A tryptophan on one of the target's helices is the landmark of this site, which continues across a neighbouring helix where small and hydrophobic residues lie among charged ones. The target is bacterial TsaB, the dimerization subunit of the tRNA threonylcarbamoyltransferase complex, and the binder is a 63-residue minibinder. Every structure and binding outcome described here is computed, and none is measured.

Target sequence: MAALKGLILAVDTAGDGVSLALSDGKKTWSLRRQTKAADEALWPALDSLLKKAKARLSDLKGVACVTGPGRFTAVRIGVTFADSLARARGLPVVGLTRFEAFAPRLKTPGRFGLVVPTFREESYLQLWTEEGPAAPPTWVAAGGLPAALAGAVQIDASPASAKDLLAPARALLAKKRRPPLRPLYLKPANYAK

Starting binder: MIFFSRKVIESFLKFIKFISDDDDDFPNFTEENLEKFIERYGKFGPTEKKGLKKLFKFFKSLQ

Predicted structure:
């Protein structure tokens, strides 16, 4: 079984700021910056992380990022950063949702719903079992969560860390074909309103 | 050939933020707005402008 070897960068801007992680498969380095300006924070944060790891950009063998759910502009900035960096360096890149990054932390049998609360009492939800996702991710309006859970155990899937991406990303980065990196759009597009 | 320097990527992220209006930036990802960004917010040399336009074309082709 092939997995990508070497240094991988993970990027998460879907949460409350910037989270970055590096791992060579043996050691992991990470940092977090609380900010509303991910566009300004990403490169200085990566510089700091590379310095901690005593590594250079040229050492990277792959990039992973969170595709959402999260604040639209913040997610797009992180996805754009990861995709641009990977293209500039000729590297594979993969995306993972917050749900896919969080789920490996769980050892819960049965049905559960991973929930990411957002503004105005709204939530993002994905139903899971121990076998994997049971439904696509969805946006849930205020008051709609009990019905959407449909009896599944509710689990709060926030906060998260870019470290969570590392293990699942390494397997995916070795694959021959990877879908284009796209932000996860769950809420109806504002331009249509 | 790779012309996507750190500075070009940093500037492109600022362009993405520049066209974002809260969480509604889909209709604003246009060549016209890239030109407005270049004109208004940056002193870009020819190499940097070329890099920005290449990144724009890349992300436009993914739509």
């Amino acid at each position: 079984m092939a997995a990508l070897k070497g240094l991988i960068l993970a990027v998460d801007t879907a949460g409350d700021g910037v989270s970055l992680a590096l791992s060579d498969g043996k050691k992991t380095w990470s940092l977090r910056r609380q900010t509303k300006a991910a566009d300004e924070a990403l490169w200085p944060a990566l510089d700091s992380l590379l310095k901690k790891a005593k590594a250079r950009l040229s050492d990277l063998k792959g990039v992973a990022c969170v595709t959402g759910p999260g604040r639209f502009t913040a997610v797009r900035i992180g996805v754009t950063f990861a995709d641009s960096l990977a293209r500039a360096r000729g590297l594979p890149v993969v995306g993972l949702t917050r749900f896919e990054a969080f789920a490996p932390r769980l050892k819960t049998p049965g049905r559960f719903g991973l929930v990411v609360p957002t503004f105005r009492e709204e939530s993002y939800l994905q139903l899971w079992t121990e076998e994997g996702p049971a439904a696509p991710p969805t946006w849930v309006a205020a008051g709609g969560l009990p019905a959407a859970l449909a009896g599944a155990v509710q689990i709060d899937a926030s906060p998260a860390s870019a470290k969570d991406l590392l293990a699942p990303a390494r397997a995916l980065l070795a694959k021959k074909r990877r879908p284009p990196l796209r932000p996860l759009y769950l809420k109806p597009a504002n331009y249509a309103k | 050939m790779i012309f996507f320097s750190r500075k070009v990527i940093e500037s492109f992220l600022k362009f993405i933020k520049f066209i974002s209006d809260d969480d509604d930036d889909f209709p604003n990802f246009t060549e016209e707005n890239l030109e407005k960004f270049i004109e208004r917010y940056g002193k870009f040399g020819p190499t940097e402008k070329k890099g920005l336009k290449k990144l724009f074309k890349f992300f436009k082709s993914l739509q």

In the starting model, the binder's first helix runs from the target's Trp43 past Thr80 and Phe81 to Arg76, while its third helix meets the target's Asp83 and Arg87. Each variant makes its substitutions in the running best, initially this starting design, and is compared with it.

The first variant combines N33T and Y41K in the binder's second helix, where neither Asn33 nor Tyr41 has a steady target contact. Predicted binding is essentially unchanged, and the starting design stays. The new residues also miss the target, which probably explains the indifference.

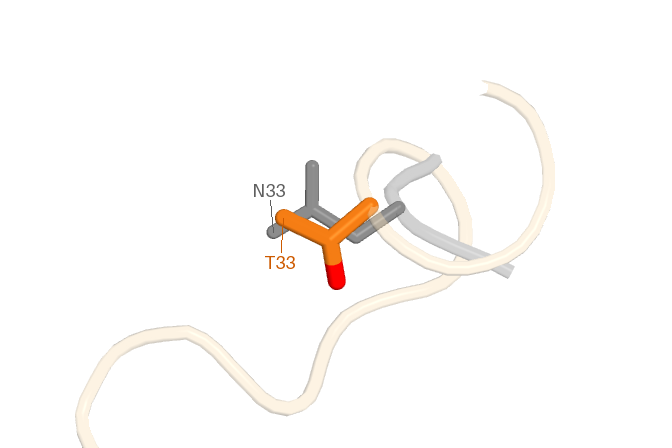
N33T, with no target residue near enough to draw; close-ups show the old side chain in gray, the new in orange and target residues in blue. The close-ups each come from a single predicted structure, whose polar contacts are dashed; the text goes by what most predictions agree on, which may be fewer bonds.

F12L and F58R replace two binder rings: Phe12, against the target's Thr80, and Phe58, against its Asp83 and Arg87. The modelled interface deteriorates sharply, and both are discarded. Leu12 still reaches Thr80. Arg58 forms a salt bridge with Asp83 but brings positive charge close to Arg87, so repulsion may offset the gain. The smaller side chain at 12 could also contribute.

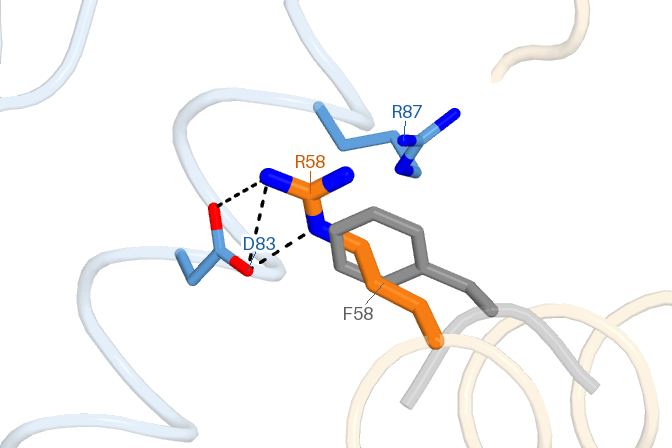
F58R beside the target's Asp83 and Arg87.

Next come F4M and L13K. The binder's Phe4 rests on the target's Arg87 and Ala88, and its Leu13 sits among the target's Asp39, Thr80 and Phe81. Predicted binding is greatly reduced, and the pair is dropped. The binder can no longer be placed with confidence. Burying a lysine's charge in a largely hydrophobic spot is a plausible cause, though F4M is not tested separately.

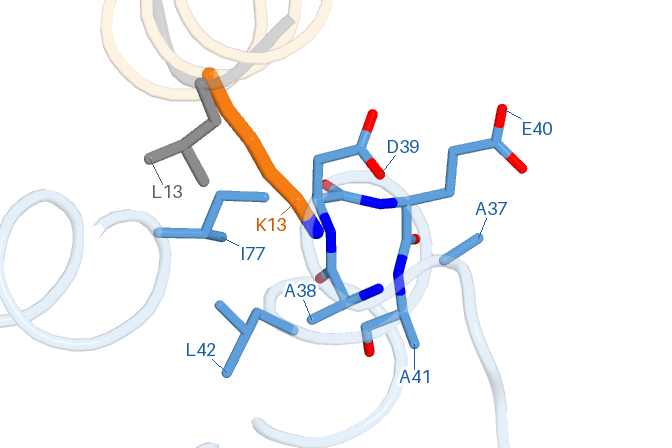
L13K, laid onto the earlier pose, with target residues Ala37 through Leu42 and Ile77.

E10W alters the first-helix glutamate lying against the target's Trp43, and F58Y adds a hydroxyl to the binder ring beside the target's Asp83 and Arg87. The modelled interface improves, making this the running best. Trp10 spreads over the target's Glu40, Trp43 and Pro44 and hydrogen bonds to the backbone of Asp39. Tyr58 keeps the old packing and adds a hydrogen bond to Asp83. Both offer a broad ring with a polar group, which may suit this mixed surface, but their contributions cannot be separated.

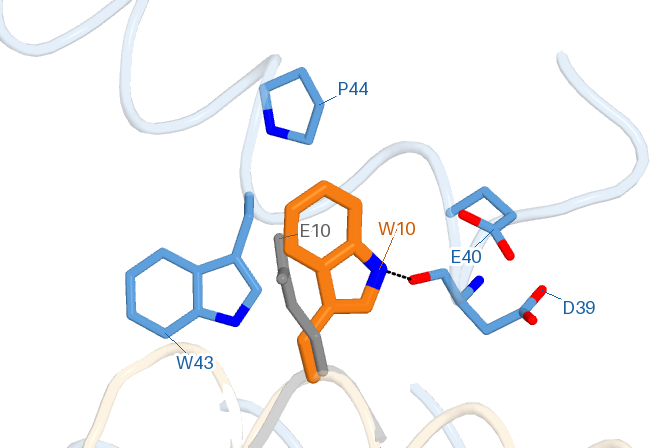
E10W with the target's Asp39, Glu40, Trp43 and Pro44.

D25Q changes a binder loop residue that now only grazes the target's Phe72, while Y58Q removes the ring at the target's Asp83 and Arg87. The pair is predicted to weaken binding severely and is set aside. Gln25 settles against Phe72, and Gln58 hydrogen bonds to Arg87 but leaves Asp83. A flexible polar side chain may be a poor substitute for the ring, although the loop change could share the blame.

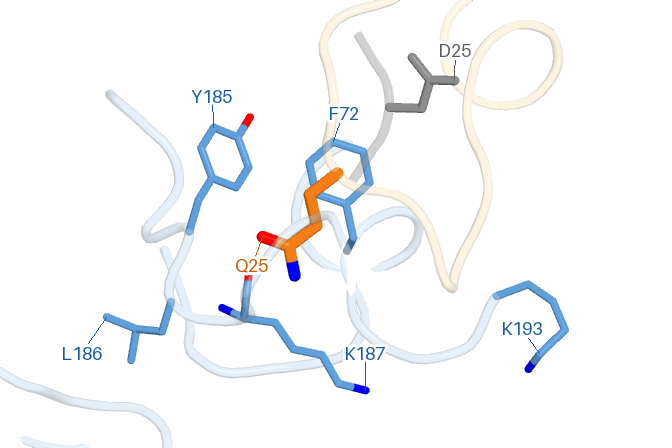
D25Q with the target's Phe72, Tyr185, Leu186, Lys187 and Lys193.

In the variant with R6S and F26M, the binder gives up Arg6, which lies on the target's Trp43 and pairs with Asp47, and Phe26, which touches the target's Arg76. Predicted binding is reduced, so neither is kept. Ser6 still meets Trp43 but cannot make the salt bridge, and Met26 has no steady target contact. Either loss could explain the decline.

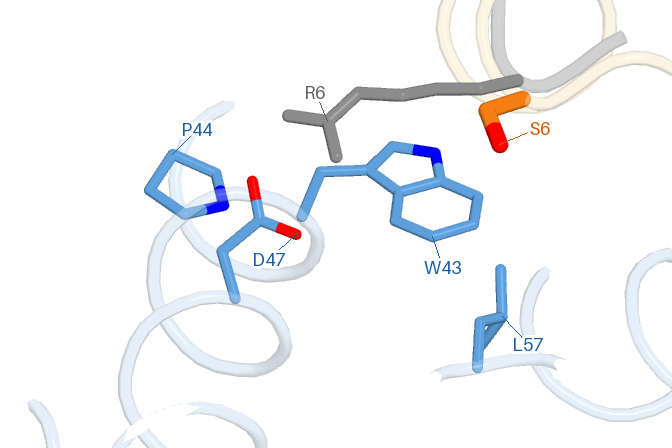
R6S with the target's Trp43, Pro44, Asp47 and Leu57.

D23N neutralizes a binder loop aspartate with no lasting target contact, and Y58I replaces the tyrosine that hydrogen bonds to the target's Asp83 and leans on Arg87. The modelled interface holds about level, and the running best stands. Ile58 keeps only Arg87, while Asn23 makes a backbone hydrogen bond to the target's Arg76 and the binder's Phe59 gains the target's Ser84. These additions may compensate for the lost contact with Asp83.

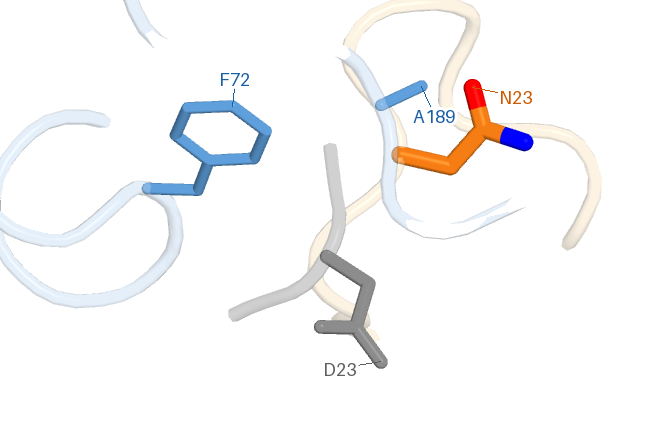
D23N, with the old binder laid onto the new pose, near the target's Phe72 and Ala189.

K14E reverses the charge of a first-helix lysine paired with the target's Glu40, and comes with D23N at the uncontacted loop position. Predicted binding is about the same, and neither is retained. Glu14 sits near the like charge of the target's Asp39, Asn23 brushes its Phe72, and the binder's Asp24 reaches its Tyr185. The lost salt bridge apparently matters little, or is offset by the loop.

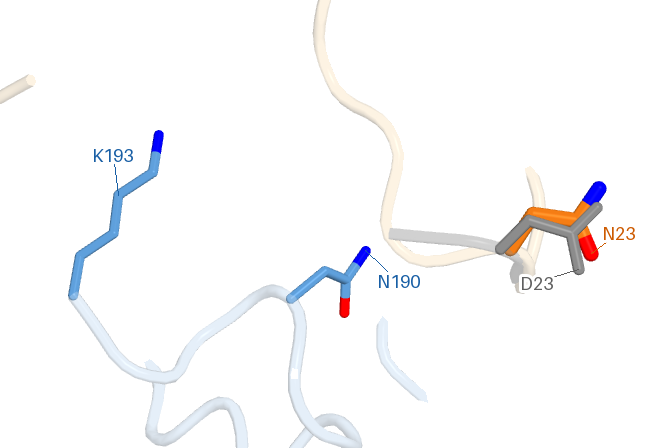
D23N near the target's Asn190 and Lys193.

F4L changes the binder ring that now rests on the target's Ala88, and K54F replaces a third-helix lysine with no steady target contact. Together they are predicted to strengthen binding, and the variant becomes the running best. Leu4 touches both Ala88 and the target's Arg87, and Phe54 also lies against Arg87. An arginine's hydrocarbon stem and flat tip can both pack with nonpolar groups, so covering it from two positions is a likely source of the gain.

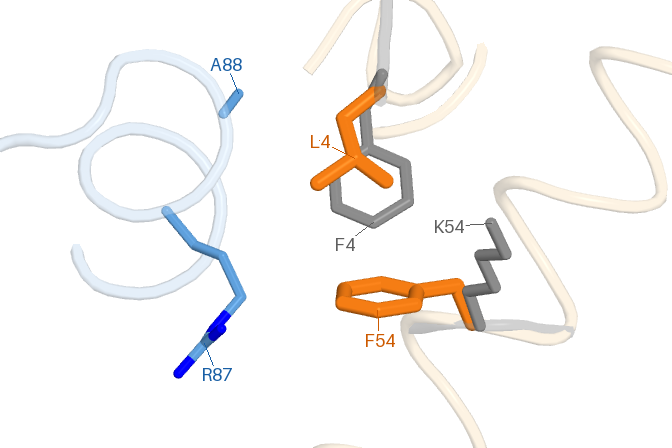
F4L and K54F with the target's Arg87 and Ala88.

K17R and L62M follow. The binder's Lys17 pairs with the target's Asp39 and touches Ile77, while its Leu62 makes a backbone hydrogen bond to the target's Arg182. Predicted binding shows no real change, and the running best remains. Arg17 keeps the salt bridge and trades Ile77 for a hydrogen bond to the backbone of the target's Lys36. Met62 trades Arg182 for the target's Pro180. These look like even exchanges.

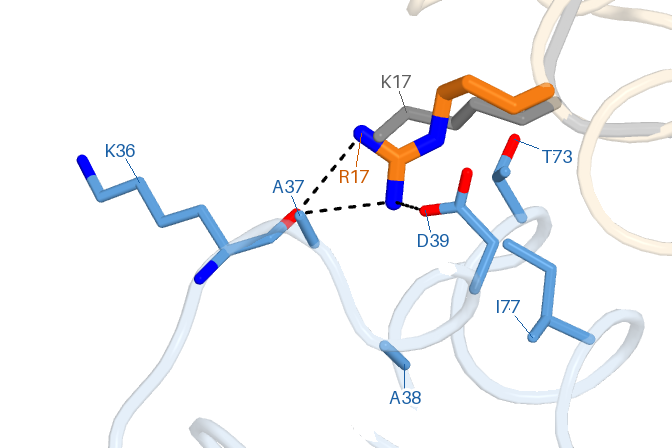
K17R with the target's Lys36 through Asp39, Thr73 and Ile77.

K17R, again replacing the lysine at the target's Asp39 and Ile77, is now paired with S61A, at a third-helix serine without steady target contact. The modelled interface neither improves nor deteriorates appreciably, and the pair is left behind. Arg17 behaves as before, and Ala61 stays clear of the target. In both variants the binder's Asp22 gains a salt bridge to the target's Arg71, without evident benefit. Either positive residue seems to serve at 17.

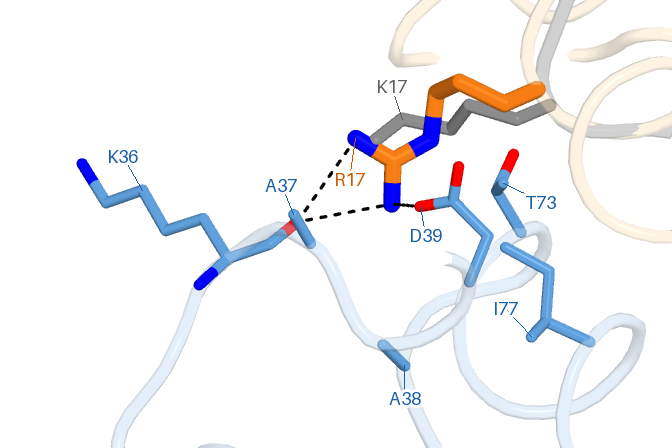
K17R, from the variant with S61A, beside the target's Lys36 through Asp39, Thr73 and Ile77.

Within the binder's acidic loop, D21E lengthens a residue with a backbone hydrogen bond to the target's Thr73, and D24P replaces one that skims its Phe72, Ala189 and Asn190. Predicted binding is effectively unchanged, so nothing carries forward. Glu21 loses the bond and makes only glancing contacts, while Pro24 packs against the target's Phe72 and Tyr185. The new packing may balance the loss.

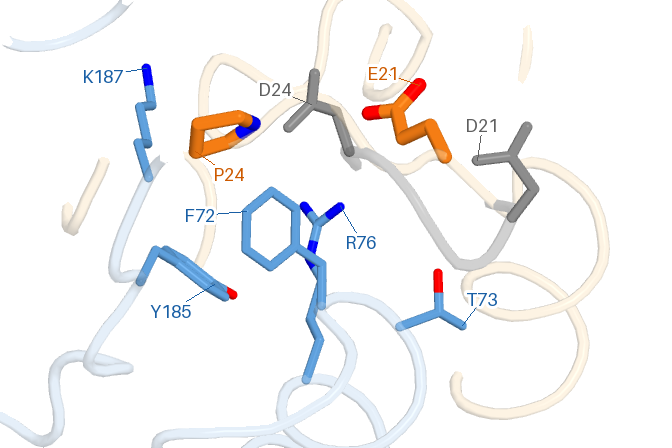
D24P and D21E, with the old binder laid onto the new pose, near the target's Phe72, Thr73, Arg76, Tyr185 and Lys187.

D23N, at a loop residue now brushing the target's Phe72, is combined with Y58L, at the tyrosine spanning its Asp83 and Arg87. The modelled interface deteriorates greatly, and the variant is rejected. Asn23 has no steady contact, and Leu58 keeps only Arg87. Losing Asp83 may hurt, but isoleucine lost it too and was tolerated in the earlier running best. This time Asn23 makes no bond to the target's Arg76, though the binder's Asp24 gains bonds to Thr73, so the contacts do not fully explain the difference.

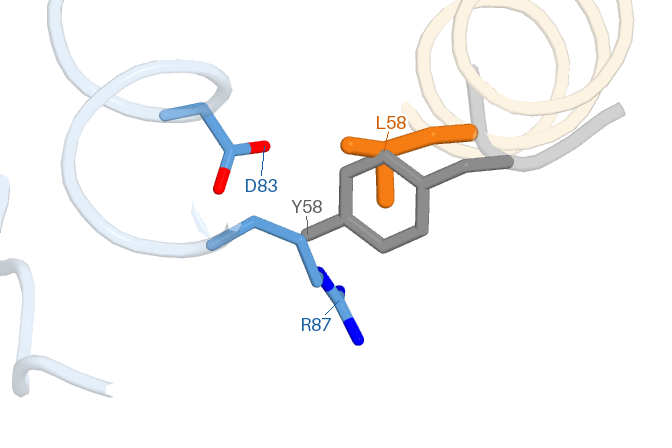
Y58L beside the target's Asp83 and Arg87.

S20P affects the binder serine just past the first helix, on the target's Thr73, and F59L the third-helix ring on its Thr80 and Asp83. Predicted binding falls steeply, and both are discarded. No reliable bound arrangement emerges. Proline restricts the backbone and removes its amide hydrogen, while leucine covers less surface than phenylalanine, so either might unseat the binder.

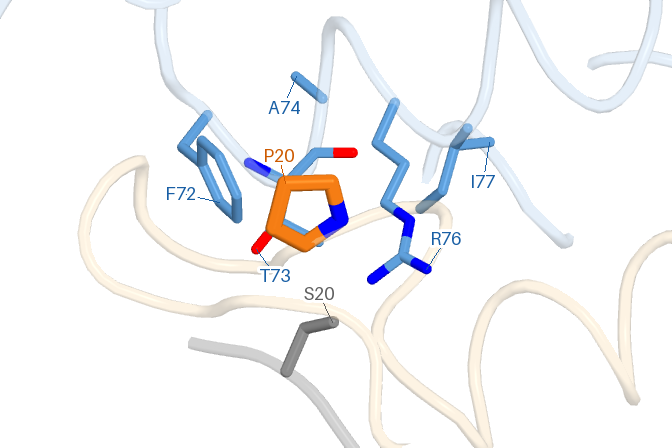
S20P, laid onto the earlier pose, with the target's Phe72, Thr73, Ala74, Arg76 and Ile77.

F54R replaces the binder ring on the target's Arg87, and Q63R the terminal glutamine lightly touching its Arg76 and Arg182. This combination is predicted to weaken binding and is not kept. Arg54 has no steady target contact, the binder's Leu4 also loses Arg87, and Arg63 brings like charge near Arg76. Positive side chains probably fit poorly beside these arginines.

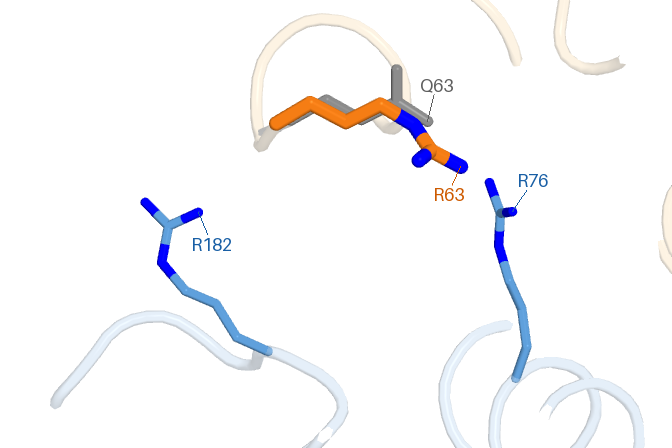
Q63R near the target's Arg76 and Arg182.

L13I reshapes the binder leucine among the target's Asp39, Thr80 and Phe81, while Y58R replaces the tyrosine at its Asp83 and Arg87. The modelled interface deteriorates markedly, leaving the running best in place. Ile13 exchanges Thr80 for the target's Ile77. Arg58 again pairs with Asp83 while crowding the charge of Arg87, and the binder's Phe59 and Leu62 lose contacts with Asp83 and the target's Arg182, respectively. A second large decline with Arg58 casts suspicion on it, though it never appears alone.

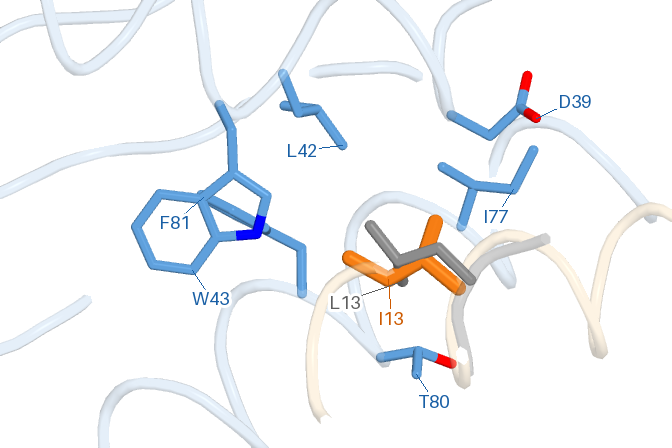
L13I with the target's Asp39, Leu42, Trp43, Ile77, Thr80 and Phe81.

F12L and F29V shrink binder rings that touch the target's Thr80 and Arg76, respectively. Predicted binding is much reduced, and the pair is dropped. Leu12 retains Thr80, but Val29 scarcely reaches Arg76. Elsewhere, the binder's Trp10 and Leu62 lose their hydrogen bonds and its Phe59 leaves Thr80. Such scattered losses suggest that the rings help support the binder's shape.

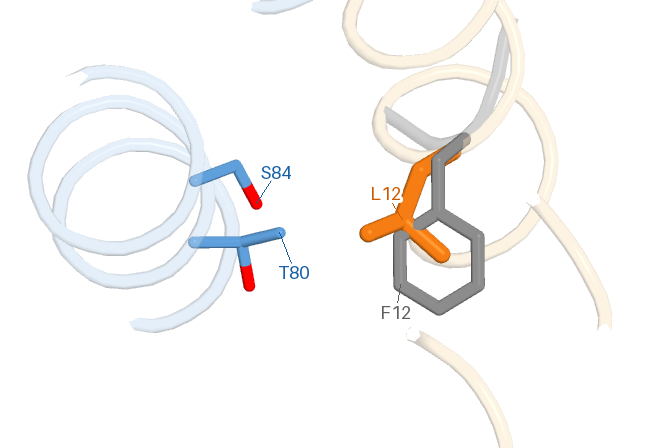
F12L beside the target's Thr80 and Ser84.

L55S changes a third-helix leucine that just reaches the target's Ser84, and F59Y adds a hydroxyl to the binder ring on its Thr80 and Asp83. The modelled interface deteriorates, and neither is adopted. Ser55 has no steady target contact. Tyr59 hydrogen bonds to Asp83 and Ser84, but the binder's Tyr58 loses Asp83. The tyrosines may compete for one partner, and serine may also loosen the binder's own packing.

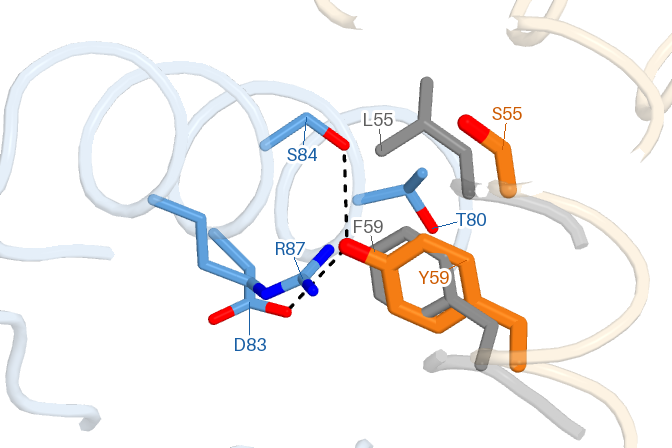
F59Y and L55S with the target's Thr80, Asp83, Ser84 and Arg87.

The best design overall carries F4L, E10W, K54F and F58Y. Its modelled interface is confident, and its predicted binding is greatly improved over the start.

Final binder: MIFLSRKVIWSFLKFIKFISDDDDDFPNFTEENLEKFIERYGKFGPTEKKGLKFLFKYFKSLQ

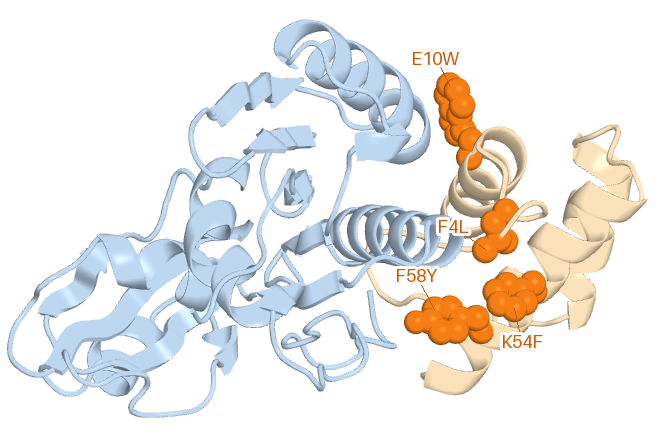
The final complex, with the target pale blue, the binder pale orange and side chains that differ from the start as orange spheres.

Because the substitutions come in pairs, the lessons for single positions are inferences. Around the target's Trp43, the predictions favor tryptophan at binder position 10 and an arginine at 6 that reaches the target's Asp47. Over the target's Thr80 and Phe81, they favor keeping the binder's hydrophobic Phe12, Leu13 and Phe59, with lysine or arginine at 17 to meet the target's Asp39. Around the target's Arg87, they favor nonpolar cover from the binder's Leu4 and Phe54, with Tyr58 also bonding to the target's Asp83.

The predictions argue against positive charge at binder positions 13, 54, 58 and 63, proline at 20, serine at 55, a second tyrosine at 59, and shrinking or replacing the rings at 12, 26 and 29. The tested second-helix positions and much of the acidic loop appear more tolerant. Overall, the models favor broad hydrophobic packing edged with polar bonds that neither displace an existing bond nor bring like charges together.